Nanobody substitutions against a Chloroflexota lipoate--protein ligase

The target is a lipoate--protein ligase from Chloroflexota, possibly a single domain of it: MKTATLTRKIPGGKLVRLDLTYSDHIESAKITGDFFLHPEDTLEALVAVIQGTALPINPTALTAKLEQVLADNNAQLIGASPADLVAILQEALT

The starting nanobody, numbered sequentially rather than by an antibody scheme, was: QVQLQQSGGGLVQAGGSLRLSCAASGRTSSVRLMGWFRQAPGKEREFVGGIYLIDGSTTYADSVRGRFTISRDDAKATVYLQMNSLKPEDTAVYYCATTLFDEDDPDDDYPIIWGQGTQVTVSS

Predicted complex (target, then binder):
């Protein structure tokens, strides 16, 4: 079981932090930073998609899954994008 | 610990203007992003606009773009929502909000911090 913590600025200068535990897949994930996510309960759904993802991740497929979570929850993510989250996730795992 | 205190709501005729204020107190150095949300009767709370205090950039929902403007007074730790050309569909309780974020040691339970809400009523 490995851990990773990564904070990165995304385009526009906002900070996003990921806290991960992983093995051959992502075991747990926490996402914090300079963004709003509304409804707030959508965060659990995003994390649920990330958790259990096998490594190495497929960034296009994972981005599409996260976009679908936002659509399914009528959610607004302000200050970051699913692609931003996946890019930081991929960097943290390498 | 951050607290948000709102002021400035009320009743106004369609076409009128109001300015809402949101003053942060406590650990204001942790306040990096301020947003405005609103909730009309029987509807879900929705994003109105926000400001990233590090660089001053703003974002607005399409329904208010061009009519609402967010500004700030850093000396007072206060953010304003200027609402112009108000319509009856702008009637709602307006909330300011911030997200706690500690770069050094973020807590697992860092929810959005909400102000107390301010009623805005736009009559026709």

All structures and binding effects here are computed estimates that await experimental testing.

The first design was Leu33Gly + Gly35Asp + Asp107Asn. In CDR1, Leu33 lay against target Asp34, Phe35 and Phe36, and Gly35 grazed target Phe36; in CDR3, Asp107 grazed target Lys30. The combination produced much weaker predicted binding than the start, which remained the baseline. No reliable pose emerged. Removing leucine and putting a charge beside an aromatic ring were both plausible costs.

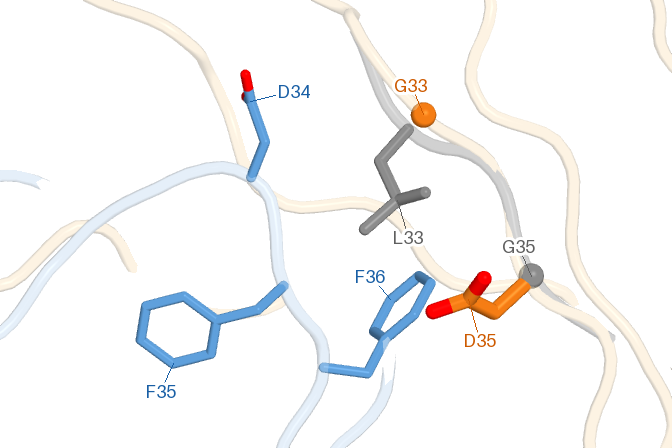
Leu33Gly and Gly35Asp overlaid on the earlier pose near target Asp34, Phe35 and Phe36, with old side chains gray, new ones orange and target residues blue. Throughout, dashed lines are the polar contacts of just the one model drawn; some don't hold up in repeat predictions, and the text doesn't count them.

Ala97Phe enlarged a CDR3 residue that just reached target Phe36. The mutant looked like a step backward in predicted binding. Its placement was uncertain, but there was probably too little room for another ring.

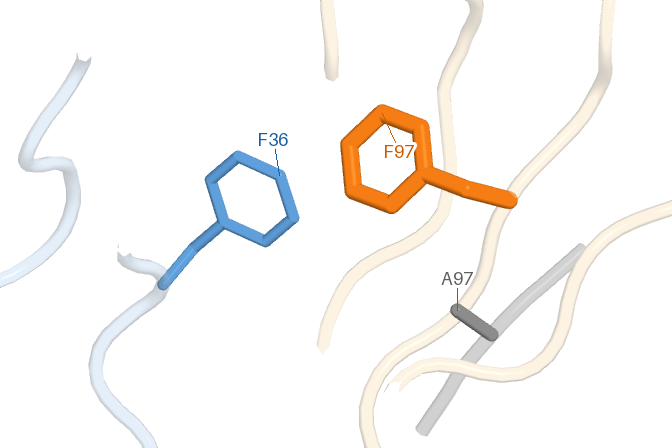
Ala97Phe beside target Phe36.

Leu33Phe + Pro106Gly + Asp108Met altered the leucine again, along with CDR3's Pro106, which touched target Arg17 and made a backbone hydrogen bond with target Lys30, and Asp108, which rested on that lysine. With these in place, predicted binding fell far below the baseline. No dependable pose was found. Crowding at 33 or a floppier loop might have contributed.

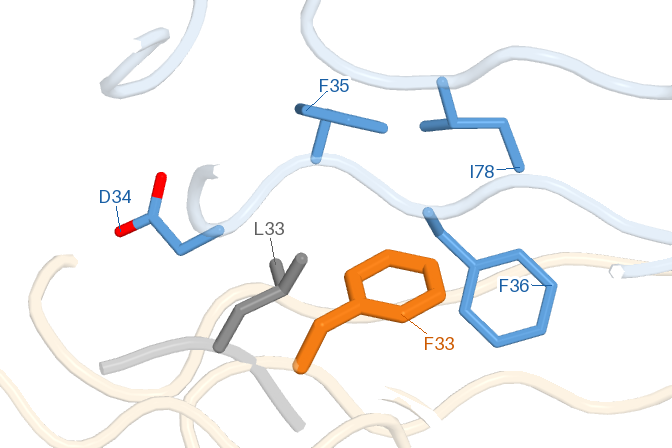
Leu33Phe near target Asp34, Phe35, Phe36 and Ile78.

Leu33Asp + Asp55Glu + Asp105Gly paired another leucine replacement with changes to aspartates that brushed target Gly12 (from CDR2) and Arg17 (from CDR3), respectively. The result was far weaker predicted binding, with no settled pose. A carboxylate at 33, facing target Asp34 and aromatic rings, was a likely but unisolated cause.

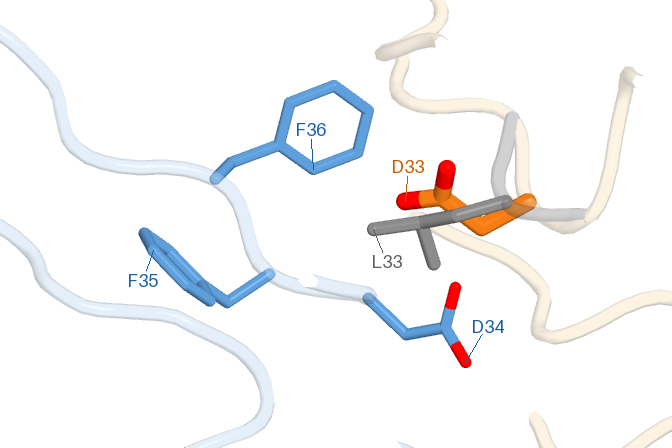
Leu33Asp overlaid on the earlier pose near target Asp34, Phe35 and Phe36.

Phe101Asp replaced a CDR3 ring spread across target Leu15, Arg17, Thr32 and Gly33. In the prediction this was a setback, and the pose was unresolved. Aspartate presumably could not cover that stretch of strand, even with an arginine nearby to attract it.

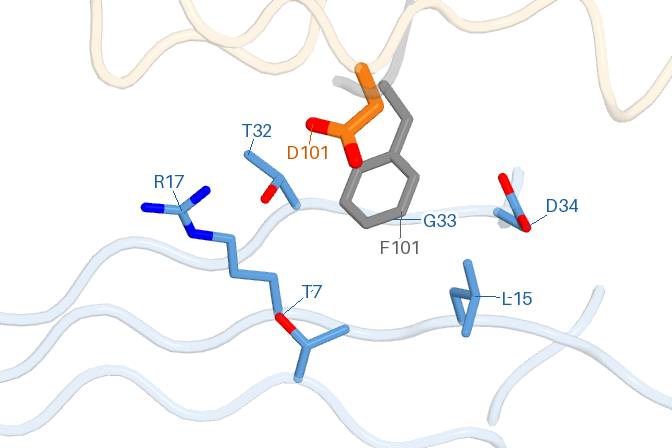
Phe101Asp near target Leu15, Arg17, Thr32 and Gly33.

Leu33Ile + Ala97Val + Phe101Tyr made conservative changes at the positions beside target Phe36 and at the ring over target Leu15. Predicted binding was weaker than the baseline's, without a trustworthy pose. Branching near the backbone or the added hydroxyl may have spoiled a close fit.

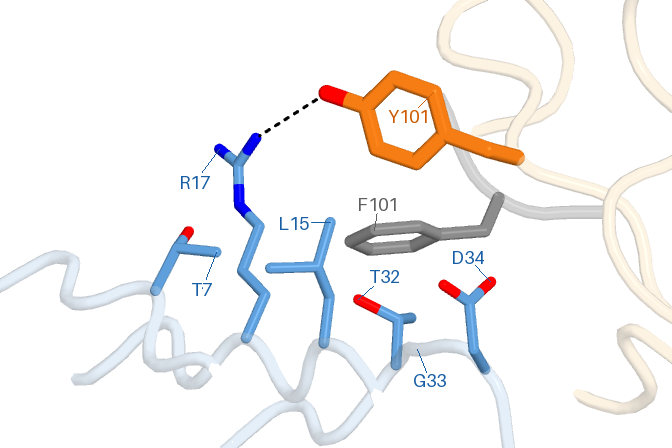
Phe101Tyr near target Leu15, Arg17, Thr32 and Gly33.

Arg32Tyr + Leu33Tyr + Thr98Ser changed the CDR1 arginine that formed a salt bridge with target Asp34, the adjacent leucine, and a CDR3 threonine at the edge of target Phe36. These produced a large drop in predicted binding. The nanobody could not be placed reliably; tyrosine's inability to keep the salt bridge was one possible reason.

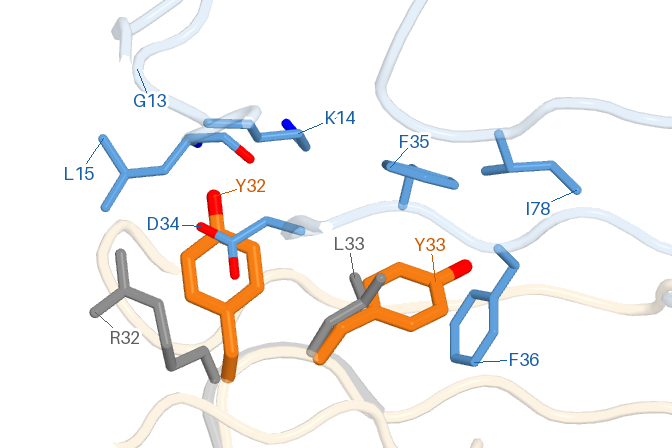
Arg32Tyr and Leu33Tyr overlaid on the earlier pose near target Asp34, Phe35 and Phe36.

Leu33Val + Tyr52Glu + Thr99Ile came next. Tyr52, in CDR2, touched target Gly13, Lys14 and Asp34, hydrogen bonding to Asp34 and the Gly13 backbone. Thr99, in CDR3, hydrogen bonded to the backbone of target Phe35. The mutant looked far worse in predicted binding and had no clear pose. Lost packing, lost hydrogen bonds and charge repulsion could each have mattered.

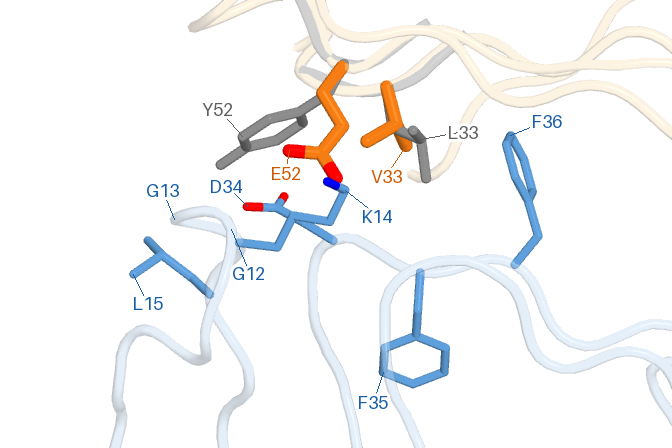
Tyr52Glu and Leu33Val overlaid on the earlier pose near target Gly13, Lys14, Asp34 and Phe36.

Asp102Glu lengthened a CDR3 residue with no steady target contact. With it in place, predicted binding matched the baseline, and it was not kept. Glu102 also made no lasting contact. Elsewhere, the binder's Tyr110 gained contacts with target Phe35 and Leu37 while its Ile112 left target Phe36, perhaps an even trade.

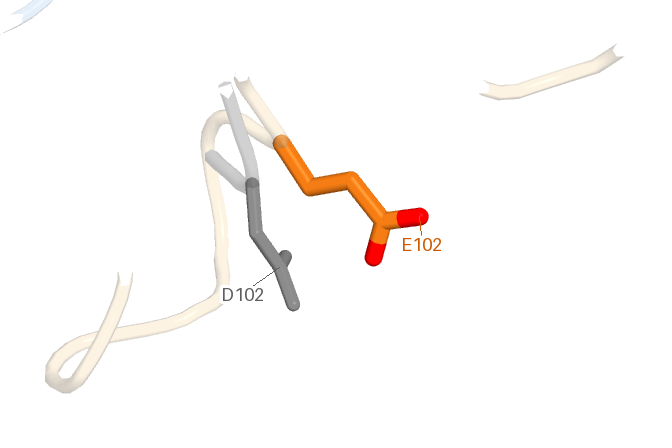
Asp102Glu, with no target residue close enough to draw.

Arg32Val changed only the arginine paired with target Asp34. It produced much weaker predicted binding and no reliable pose. This isolated position 32 and suggested that its charge or reach mattered.

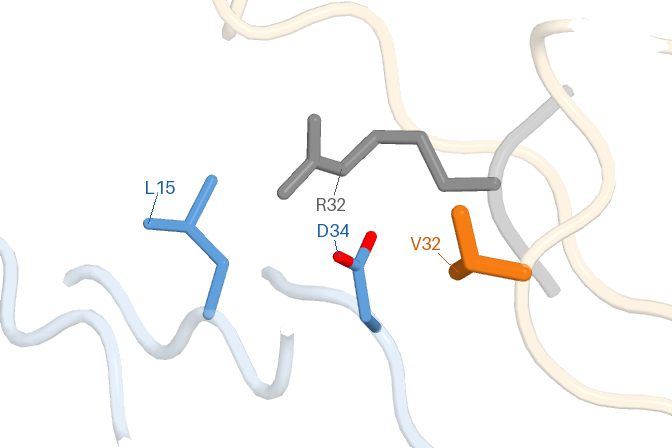
Arg32Val near target Leu15 and Asp34.

Arg32Leu put a longer hydrophobic residue at the same salt bridge. It looked like a large step backward in the prediction, again with an uncertain pose. Extra length did not compensate, which pointed toward the lost charge pair.

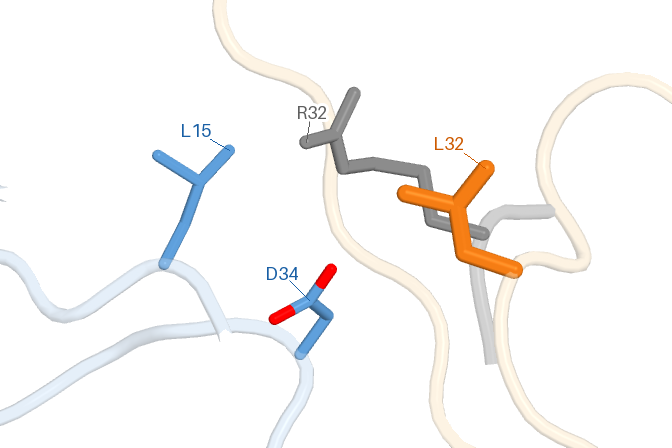
Arg32Leu near target Leu15 and Asp34.

Met34Leu changed a CDR1 residue only marginally in contact with target Phe36. Predicted binding stayed about level with the baseline, so methionine was retained. Leucine remained equally peripheral, probably explaining the tolerance, although the binder's Pro106 lost its contact with target Arg17.

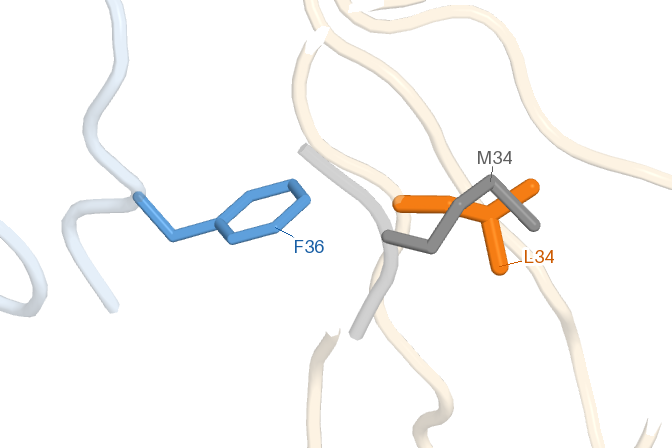
Met34Leu near target Phe36.

Thr98Ile replaced the threonine that skimmed target Phe36. It left predicted binding essentially unaltered and was set aside. Isoleucine likewise only skimmed the ring, so its hydrophobicity apparently added little. The binder's Tyr110 again gained target Phe35 as Ile112 lost target Phe36.

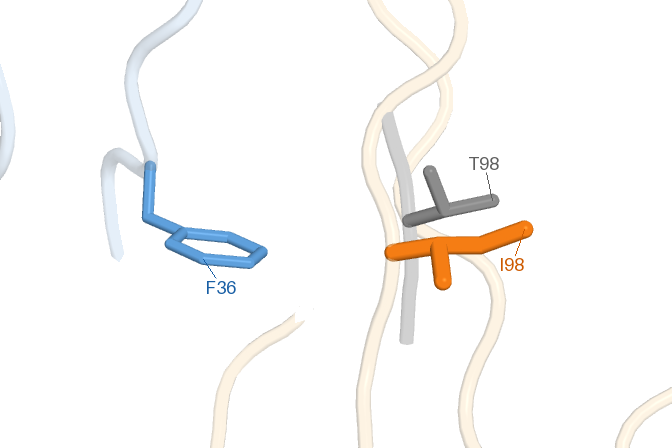
Thr98Ile near target Phe36.

Tyr52Trp enlarged the CDR2 ring that met target Gly13, Lys14 and Asp34. The mutant looked like an improvement in predicted binding and became the baseline. Tryptophan gave up Gly13 but kept Lys14, reached target Ile78 and Gly79, and hydrogen bonded to the Asp34 backbone. The broader indole probably covered more nonpolar surface while still offering a hydrogen bond donor.

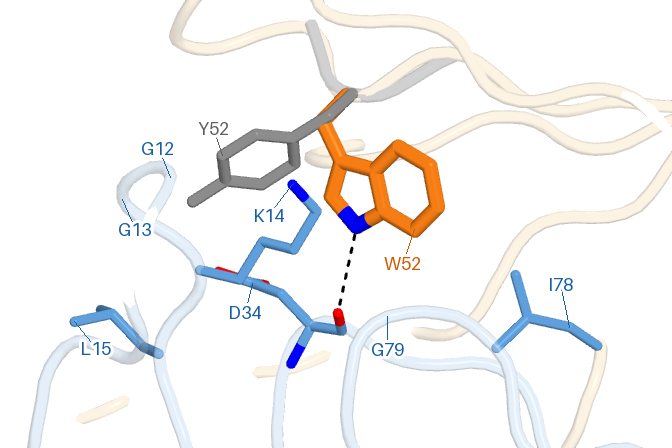
Tyr52Trp among target Gly13, Lys14, Asp34, Ile78 and Gly79.

Leu33Gln, made on this new baseline, replaced the leucine lying along target Asp34, Phe35 and Phe36. With glutamine there, predicted binding was far weaker. Gln33 lost Phe35, and the binder's Ala97 and Ile112 both lost target Phe36. This isolated change suggested that leucine supported a hydrophobic cluster that a polar amide disturbed.

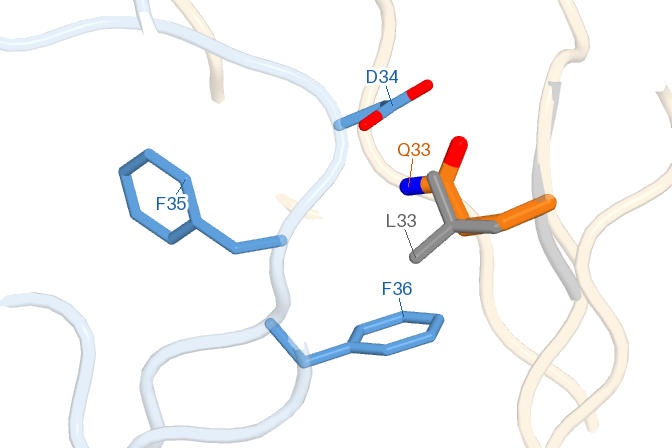
Leu33Gln against target Asp34, Phe35 and Phe36.

Asp108Thr changed a CDR3 residue that now made a backbone hydrogen bond with target Lys30. It produced tighter predicted binding and was carried forward. Thr108 only brushed target Lys30 and Thr32, and the binder's Leu33 lost contact with target Asp34, so the contacts did not explain the gain.

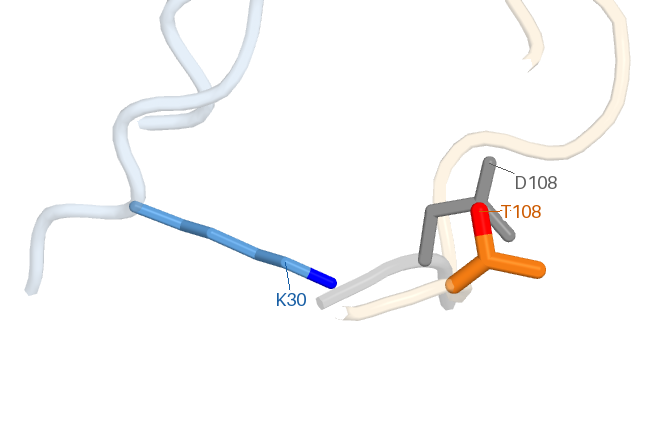
Asp108Thr beside target Lys30.

Asp55Glu + Ala97Gly + Pro111Lys followed. Asp55 now rested on target Gly12, Ala97 on target Phe36, and Pro111, in CDR3, grazed target Glu40. The mutant looked better in predicted binding, and all three substitutions joined the baseline. Glu55 formed a salt bridge with target Lys9, touched Gly12 and Gly13, and hydrogen bonded to the Gly13 backbone. Gly97 barely reached target Phe36, and Lys111 had no steady partner.

Elsewhere, the binder's Leu33 regained target Asp34 and Tyr110 met target Glu40, while Ile54, Ser57 and Glu103 lost contacts with target Gly13, Lys14 and Leu15, respectively. Glutamate's longer reach was a plausible benefit, but it was never tested alone and had also appeared in a much poorer combination.

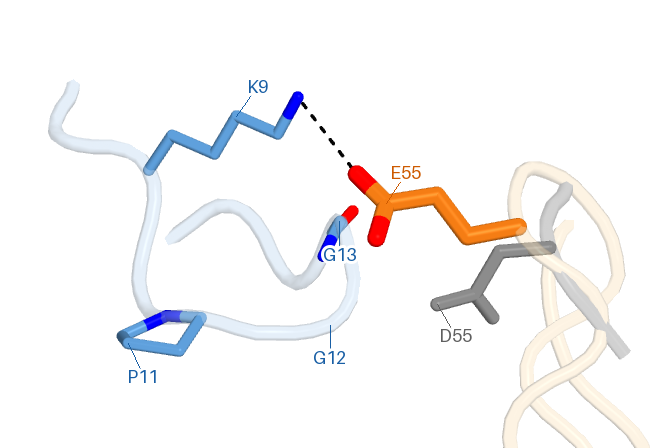
Asp55Glu near target Lys9, Gly12 and Gly13.

Met34Val shortened the methionine on the fringe of target Phe36. With valine in place, predicted binding was about the same as the baseline's, which was kept. Like leucine, valine hardly touched the ring, suggesting that this position contributed little directly.

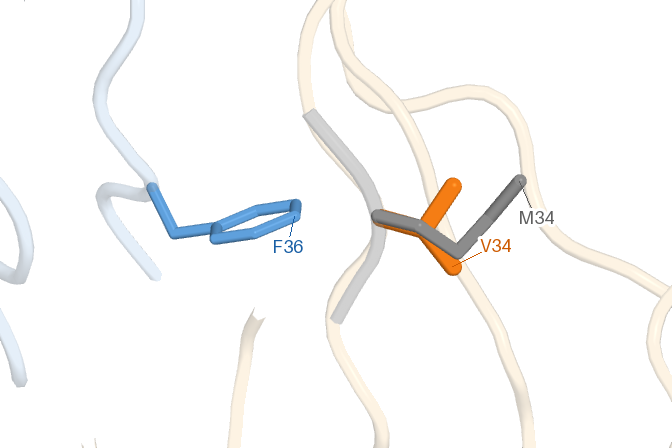
Met34Val near target Phe36.

Glu103Asp shortened a CDR3 residue that made a backbone hydrogen bond with target Arg17. It produced no real change in predicted binding and was not adopted. The bond persisted, probably because it did not depend on side-chain length.

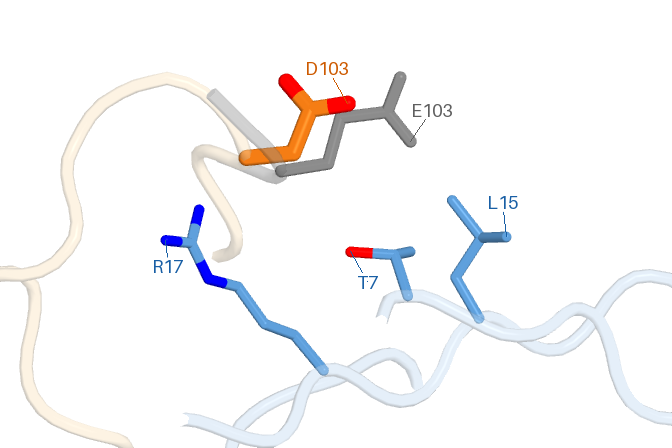
Glu103Asp near target Leu15 and Arg17.

The best design overall carried Tyr52Trp + Asp55Glu + Ala97Gly + Asp108Thr + Pro111Lys. It had a confidently modelled interface and far better predicted binding than the start: QVQLQQSGGGLVQAGGSLRLSCAASGRTSSVRLMGWFRQAPGKEREFVGGIWLIEGSTTYADSVRGRFTISRDDAKATVYLQMNSLKPEDTAVYYCGTTLFDEDDPDTDYKIIWGQGTQVTVSS

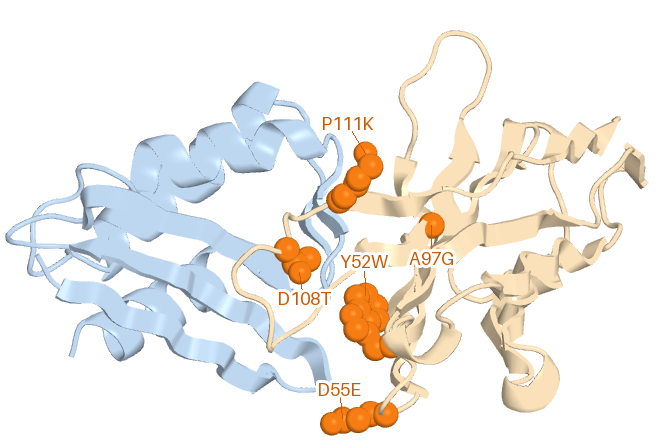
The final complex, with the target pale blue, the binder pale orange and side chains that differ from the start as orange spheres.

The predictions favored a binder that covers target Phe36 and pairs a positive charge with target Asp34. That meant leucine at binder position 33, arginine at 32 and a small residue at 97. They also favored phenylalanine at 101 over target Leu15 and Arg17, and tryptophan at 52 reaching target Ile78. Threonine at 108 helped for unclear reasons, while glutamate at 55, facing target Lys9, was supported only in combination.

In the final model, framework Phe37, Arg45 and Trp114 surrounded target His38, Phe47 met target Gln76 and Ile78, Asp109 paired with target Lys30, and Tyr110 and Ile112 reached target Glu40, though none of these binder positions was varied. Positions 34, 98, 102 and 103 tolerated modest changes without gain. The predictions argued against losing the charge at 32, putting a polar residue at 33, adding bulk at 97 or replacing the ring at 101 with an acid.